The starting design is a 123-residue nanobody that lays its long third binding loop along a strand of its target, while its second loop rests against a helix. The target is a resolvase/invertase-type recombinase catalytic domain-containing protein from Actinomycetes. Every structure and binding effect here is computed, not measured.

Target sequence: MAVTVYLTRCAAGQRDDLRSKQRACYEEWLARLRGDGCEAMDYRLTGEVVDHLCVSHLRDTLRVVVAFQTAARATVLLIGPHLGDEPDVNVYDQLYELAGIPRPTTKRAKPSCCDPGGLPPDWTPELEDLVIRAEKLARPRRGRRSGPTPTVRPASYGWNP

Starting nanobody: DVQLVESGGGLVQPGGSLRLSCVASGFTFSEYFMGWVRQAPGKGLEWVSDISIHGISFYADSVKGRFAISRDNAKNTLYLQMNRLKPEDTAVYYCARHSIFLPENDDDPFAIAGQGTQVTVSS

Modelled complex:
């Protein structure tokens, strides 16, 4: 099963900031996602709206959060460390802020990303709204300059595939 | 084979209205973001509007408040209602299958398959 992979603007910036070993790990994981779909994901999150998202663990404390439009089309929502006490660094705190829900206070189950039929979680209207909100995030990165209008829409300027 | 058939264009005076249609086949229409792009004479493609799988709409600043995108998944049809048309809206309009997100592997995020439909706004 071949999966086409997209990124939110936020995730693309986070990917670009990965150090070389972390970036190599991301690329290896990406190849698995493209070939195996939701079977390449480590688990599905639980909780309101976020229970339609899947997570993979990369090296160090990095996490990749993925939403599936279909079994064959996936979007990387966020990439970031699972470091517990800095909300603007911790990927799950970023996610909960985007989702508008409180950070959970108890340990969560980690069910498989795919359901028993081998299908990823549904692309619900609530999930779509969350992913679109993540798409609209713009964060400056260390040493990076804004270029011309980004390729991701709906930017302020025309189509740029 | 992806097929997109645009229609509904024509000649209209400034301030007029047109409704474009795009009938899609060869893919599961309801599983894709869809959009409209346009090409004015002698210019490159310009993004006009997108609509998400669940009906969230996006517009270029130049058309906000004047154009309304919609879709009918049961009919595999995308629409663009164009109101208060201006001469600068003159272009060939294409419907497109795409995602609003960045492609990770440089695959085509945007696919035009039809001939487009000509919209001419002139006195």
């Amino acid at each position: 099963m071949a999966v086409t992979v997209y990124l939110t603007r936020c995730a693309a910036g986070q990917r670009d900031d990965l150090r070389s070993k972390q970036r190599a790990c991301y690329e290896e994981w990406l190849a698995r996602l493209r070939g195996d779909g939701c079977e390449a994901m480590d688990y599905r999150l639980t909780g309101e709206v976020v229970d339609h998202l899947c997570v993979s663990h990369l090296r160090d404390t990095l996490r990749v959060v993925v939403a599936f439009q279909t079994a064959a089309r996936a979007t990387v929502l966020l990439i970031g460390p699972h470091l517990g006490d800095e909300p603007d660094v911790n990927v799950y705190d970023q996610l909960y802020e985007l989702a508008g829900i409180p950070r959970p206070t108890t340990k969560r189950a980690k069910p498989s990303c795919c359901d028993p039929g081998g299908l990823p979680p549904d692309w619900t209207p609530e999930l779509e709204d969350l992913v679109i909100r993540a798409e609209k995030l713009a964060r400056p990165r260390r040493g990076r300059r804004s270029g011309p209008t980004p390729t991701v829409r709906p930017a302020s300027y025309g189509w740029n595939p | 084979d992806v097929q997109l058939v645009e229609s509904g264009g024509g000649l209209v005076q400034p301030g007029g209205s047109l409704r474009l249609s795009c009938v899609a086949s060869g893919f599961t229409f309801s599983e894709y973001f869809m959009g409209w792009v346009r090409q004015a004479p002698g210019k490159g493609l310009e993004w006009v509007s997108d609509i998400s799988i669940h009906g969230i709409s996006f517009y270029a600043d130049s058309v906000k408040g004047r154009f309304a995108i919609s879709r009918d998944n049961a009919k595999n049809t995308l629409y663009l209602q164009m109101n208060r048309l201006k001469p600068e809206d003159t272009a060939v309009y294409y419907c497109a299958r795409h995602s609003i997100f960045l492609p990770e592997n440089d695959d085509d995020p945007f696919a035009i398959a039809g001939q487009g439909t000509q919209v001419t706004v002139s006195s």

Numbering runs sequentially along each chain, without an antibody scheme. The binder's Leu102 and Glu104 pair backbone to backbone with target Leu7 and Val5, and its Phe101 sits among target residues including Tyr6, Thr75 and Val131. Binder residues 52 to 54 gather around target Glu128, while binder Glu31 and Tyr32 meet target Arg73. Each variant is compared with the reference, meaning the best design so far.

Does H54F make the nanobody a weaker binder? No, it is predicted to be a stronger one, and it becomes the reference. Binder His54 lies against target Trp123, Thr124, Pro125 and Glu128, hydrogen bonding to the Trp123 backbone. Phenylalanine gives up that bond but keeps the same neighbours as the pose adjusts. A nonpolar ring may suit the tryptophan and proline well enough to repay the loss.

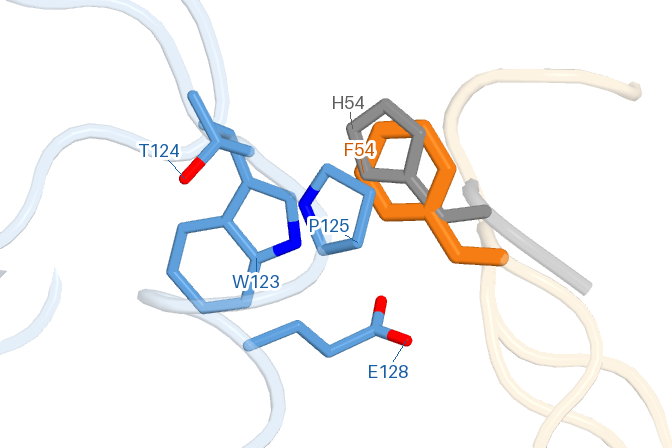
H54F beside target Trp123, Thr124, Pro125 and Glu128, with the old side chain gray, the new one orange and target residues blue. Only one of the repeated predictions is pictured each time, with dashes for its possible hydrogen bonds; the text counts only contacts that most of the models share.

Is E31D+D107E+A111E bad news for binding? No, good news: predicted binding rises, and all three substitutions carry forward. The binder's shorter Asp31 stays against target Thr70, trading a salt bridge and backbone hydrogen bond with Arg73 for a backbone hydrogen bond to Gln69. Binder Glu111 grazes target Tyr6, and binder Glu107 finds no lasting partner. The gain cannot be assigned to any one of them.

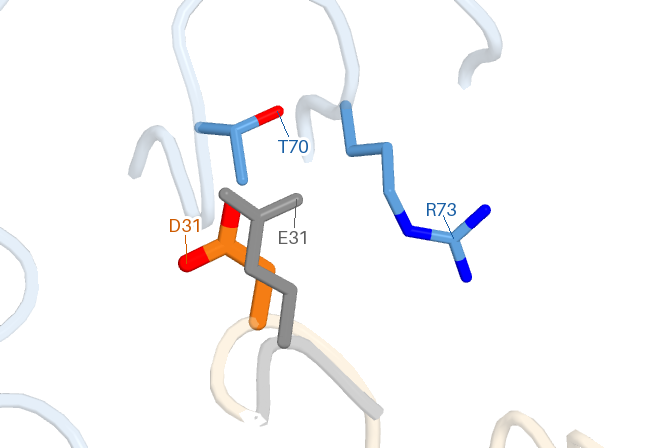
E31D with target Thr70 and Arg73.

Suppose someone swaps in D108Y. Is that an upgrade? No, a predicted downgrade. Binder Asp108 has no stable contact, and the tyrosine only brushes target Arg145 and residues 149 to 151. The pose moves, but these faint contacts do not explain the loss.

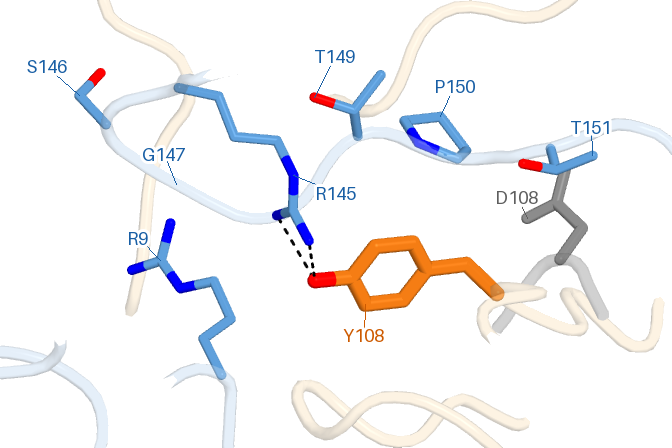
D108Y with target residues including Arg145, Thr149, Pro150 and Thr151.

With D50R+I53V+F58Y present, does the nanobody become a poorer binder? Yes, a far poorer one in the prediction, with no reliable placement on the target. In the reference, binder Ile53 nestles against target Gln69 and Trp123, binder Phe58 leans on target Ile132, and binder Asp50 has no steady partner. Trimming the isoleucine, adding a hydroxyl or reversing the charge could each contribute.

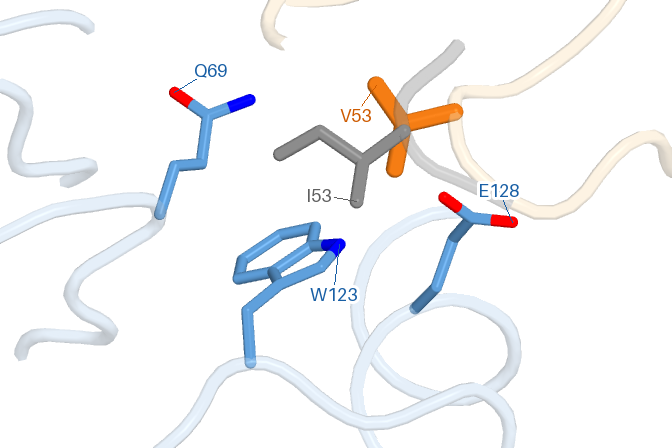
I53V with target Gln69, Trp123 and Glu128.

Does F58W+E104F weaken binding? Yes, predicted binding is much weaker. Binder Trp58 still reaches target Ile132. Binder Phe104 keeps the backbone bond to target Val5 and contact with Leu7 and Leu30, but loses glutamate's salt bridge to Arg15 and hydrogen bond to Tyr26. Those missing polar links are the likelier cause, although neither substitution is tested alone.

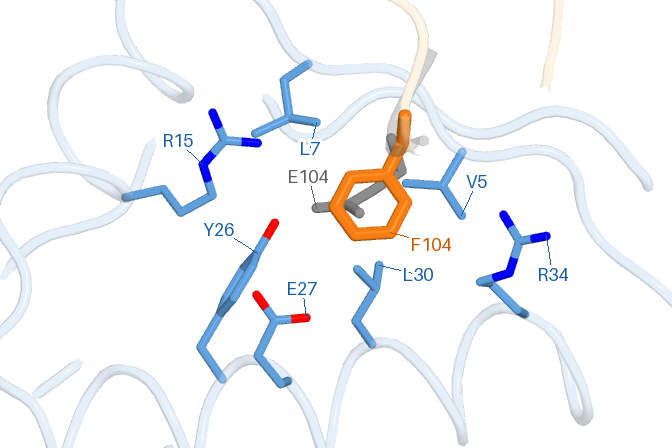
E104F with target residues including Val5, Leu7, Arg15, Tyr26 and Leu30.

Is F54D+I100N+F101Y bad news? Yes, computed binding suffers badly, and no convincing complex emerges. Binder Phe54 and Phe101 normally cover largely nonpolar patches that share target Trp123, while binder Ile100 skims target Ile132 and Glu135. All three replacements are more polar and probably costlier to bury, and aspartate would also put a negative charge beside target Glu128.

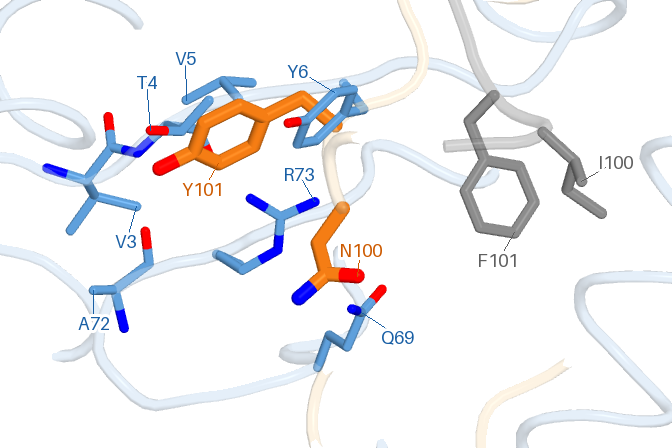
I100N+F101Y overlaid on the reference pose, with target residues including Val5, Tyr6, Gln69 and Arg73.

Would swapping in I100P+N105G be an upgrade? Yes, a predicted upgrade, and the pair joins the reference. Binder Pro100 touches the target even less than isoleucine does. Binder Gly105 just reaches target Arg34, where the reference's asparagine has no steady contact. The notable gains are at binder Glu104, which now presses against target Arg15 and makes a backbone hydrogen bond to Arg34, though the loop loses some packing on target Tyr6 and Trp123. Proline restricts a backbone and glycine permits unusual turns, so together they may reshape the loop.

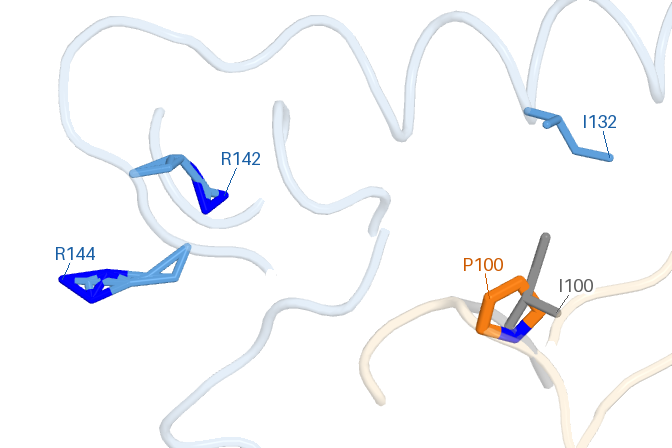
I100P with target Ile132, Arg142 and Arg144.

Suppose G105W is present. Is the nanobody a poorer binder? Yes, it is modelled as a much poorer one. The tryptophan finds no lasting contact, and neighbouring Glu104 loses its new packing on target Arg15 and its bond to Arg34. This single substitution suggests that the loop needs a small or flexible residue here.

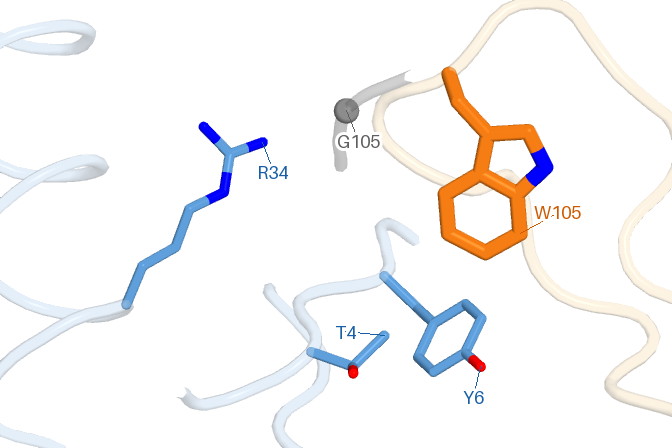
G105W with target Thr4, Tyr6 and Arg34.

Does D31Q+G105E make for a weaker binder? Yes, weaker by prediction. Binder Gln31 keeps aspartate's contacts with target Gln69 and Thr70. Binder Glu105 gains a salt bridge to target Arg34, yet binder Glu104 loses its backbone bond to that arginine. The new charge pair may not make up for losing glycine, though position 31 could share the blame.

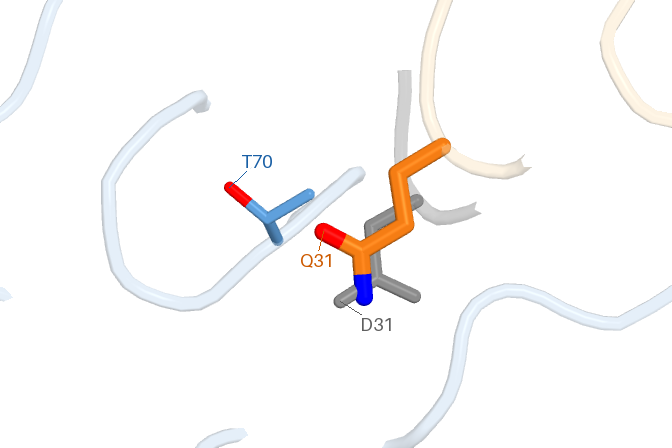
D31Q with target Thr70.

Does E104Y+D106S spell bad news? Yes, predicted binding falls sharply, leaving no trustworthy pose. Binder Asp106 has no regular partner, whereas binder Glu104 ties together target Arg15 and Tyr26. A bulky, neutral tyrosine cannot reproduce that salt bridge. This echoes the variant containing E104F, again without isolating the position.

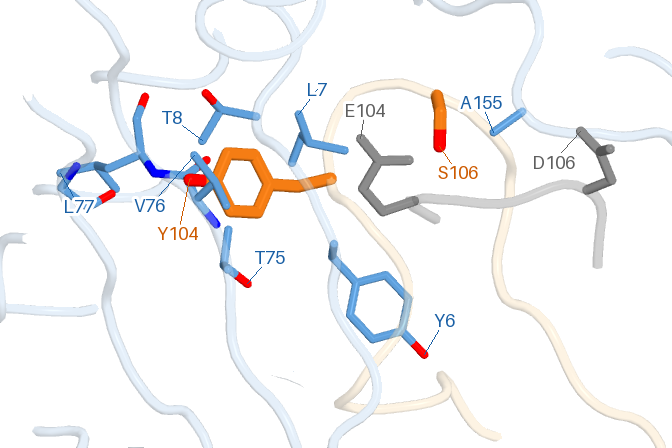
E104Y+D106S overlaid on the reference pose, with target residues including Tyr6, Leu7, Thr8 and Thr75.

Suppose D31E+F54H+E111A goes in, restoring three starting residues. Is that an upgrade? No, a computed downgrade. Binder His54 regains its bond to the target Trp123 backbone, but binder Glu31 lacks the bond to target Gln69. In the current reference, binder Glu111 hydrogen bonds to target Tyr6 and forms a salt bridge with Arg73, and alanine does neither. The result fits the earlier preference for Phe54, with possible costs at all three sites.

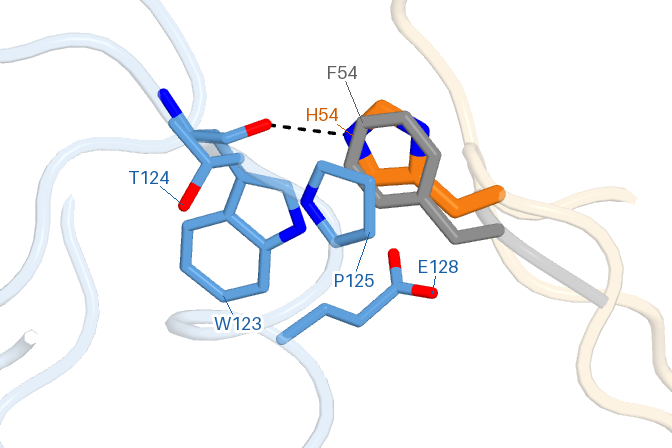
F54H with target Trp123, Thr124, Pro125 and Glu128.

Would F101E leave the nanobody a poorer binder? Yes, far poorer in the model, which cannot place it with confidence. Binder Phe101 fills the space between target Tyr6, Thr75, Val131 and Glu135. Glutamate removes the ring and brings a negative charge toward a partly greasy site that already has one, a likely mismatch on both counts.

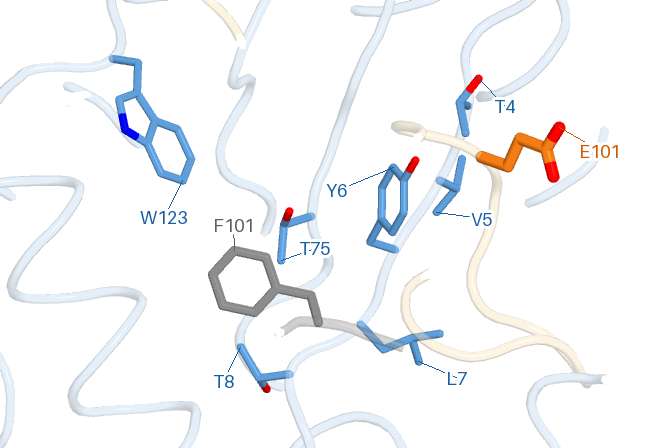
F101E overlaid on the reference pose, with target residues including Tyr6, Thr8, Thr75 and Trp123.

Does D108R weaken the binder? Yes, it is predicted to be much weaker. The arginine merely grazes target Tyr6, and the aspartate has no steady contact to lose, so direct contacts offer little explanation. Since neutral tyrosine hurts here and positive arginine hurts more, binder Asp108 may support the loop's shape or charge balance.

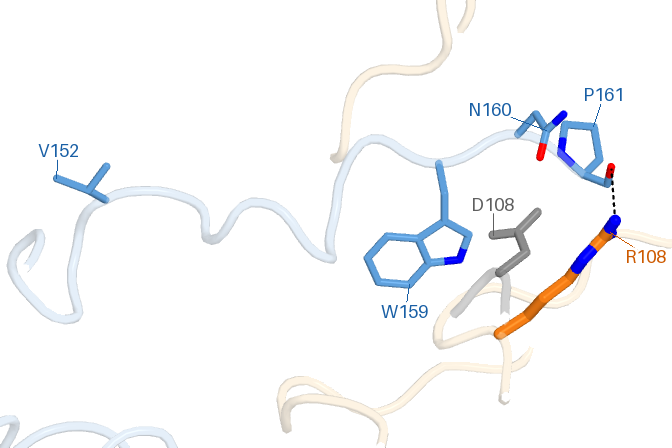
D108R with target Val152, Trp159, Asn160 and Pro161.

Is L102N+D106V bad news for binding? Yes, expected binding drops steeply, and the pose becomes uncertain. Binder Leu102 bonds to target Leu7 through its backbone, which asparagine could do in principle, although it is less inclined to form strands. Replacing binder Asp106, which has no firm hold on the target, might also disturb the loop.

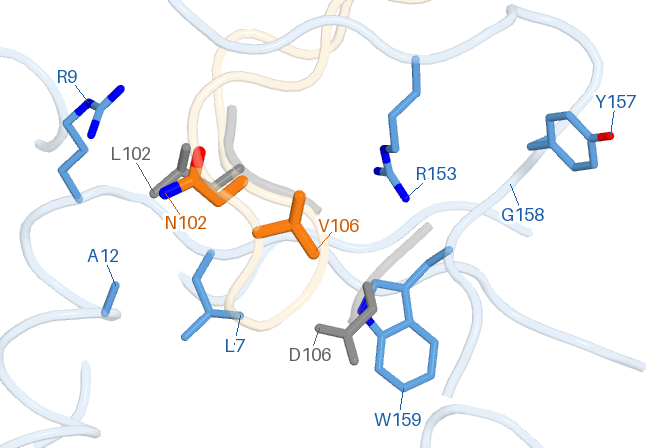
L102N+D106V with target residues including Leu7, Arg9, Ala12 and Arg153.

Would Y32P+L102G+D106E be an upgrade? No, a large predicted downgrade, with no dependable bound arrangement. Proline removes the binder ring that rests on target Arg73, and glycine may loosen the stretch paired with target Leu7. Binder position 106 keeps its charge, but its share of the effect is unknown.

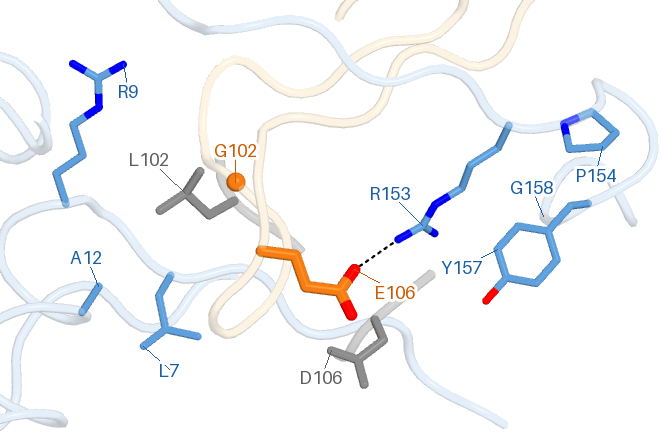
L102G+D106E with target residues including Leu7, Arg9, Ala12 and Arg153.

Suppose S99G+F110Y is present. Does the nanobody become a poorer binder? Yes, a much poorer one by prediction. Binder position 99 loses only a glancing touch on target Tyr6, and neither ring at binder position 110 holds the target steadily. The pose shifts, but the contacts do not account for so large a loss.

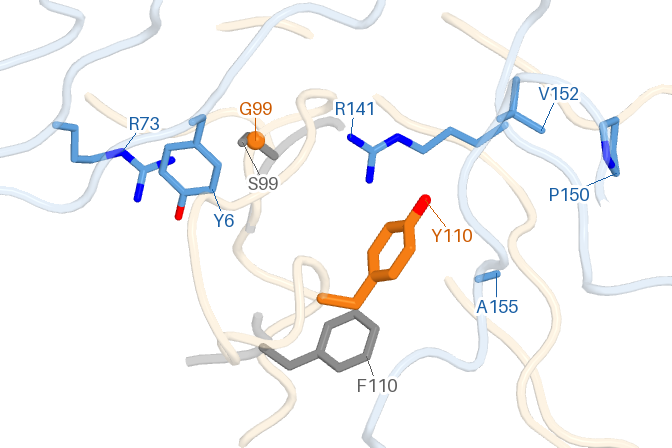
S99G+F110Y with target residues including Tyr6, Arg73 and Pro150.

The best design overall is E31D+H54F+I100P+N105G+D107E+A111E. It is predicted to bind far better than the start, with moderate confidence in the modelled interface.

Final nanobody: DVQLVESGGGLVQPGGSLRLSCVASGFTFSDYFMGWVRQAPGKGLEWVSDISIFGISFYADSVKGRFAISRDNAKNTLYLQMNRLKPEDTAVYYCARHSPFLPEGDEDPFEIAGQGTQVTVSS

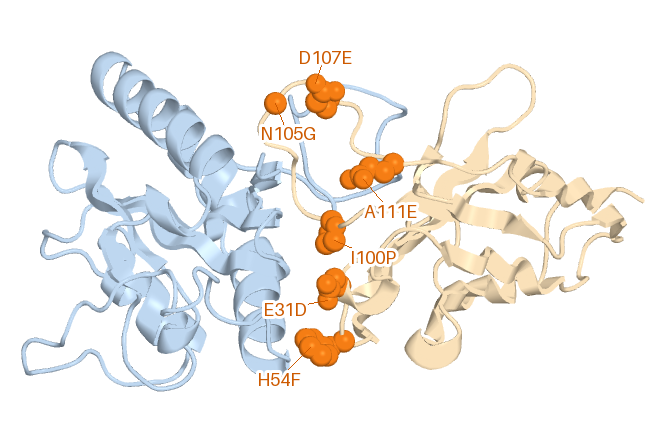
The whole final complex, with the target pale blue, the binder pale orange and side chains that differ from the start as orange spheres.

For this target, the predictions favor a binder loop that pairs with the backbone at target Val5 and Leu7. That loop carries Phe101 for nonpolar packing, Leu102 in the paired stretch, and Glu104 to engage target Arg15 and Tyr26. At the second patch, they favor a nonpolar ring at binder position 54 against target Trp123 and Pro125, flanked by the binder's hydrophobic Ile53, Ile56 and Phe58. The binder's Asp31, Tyr32 and Glu111 appear to suit the surface around target Gln69 and Arg73, though that evidence comes from combined substitutions.

The predictions also favor binder residues that hardly meet the target: Pro100 together with Gly105, and aspartate at 108. They argue against a negative charge at 101, a bulky ring at 105, changing Ser99 and Phe110 together and, less directly, an aromatic residue at 104.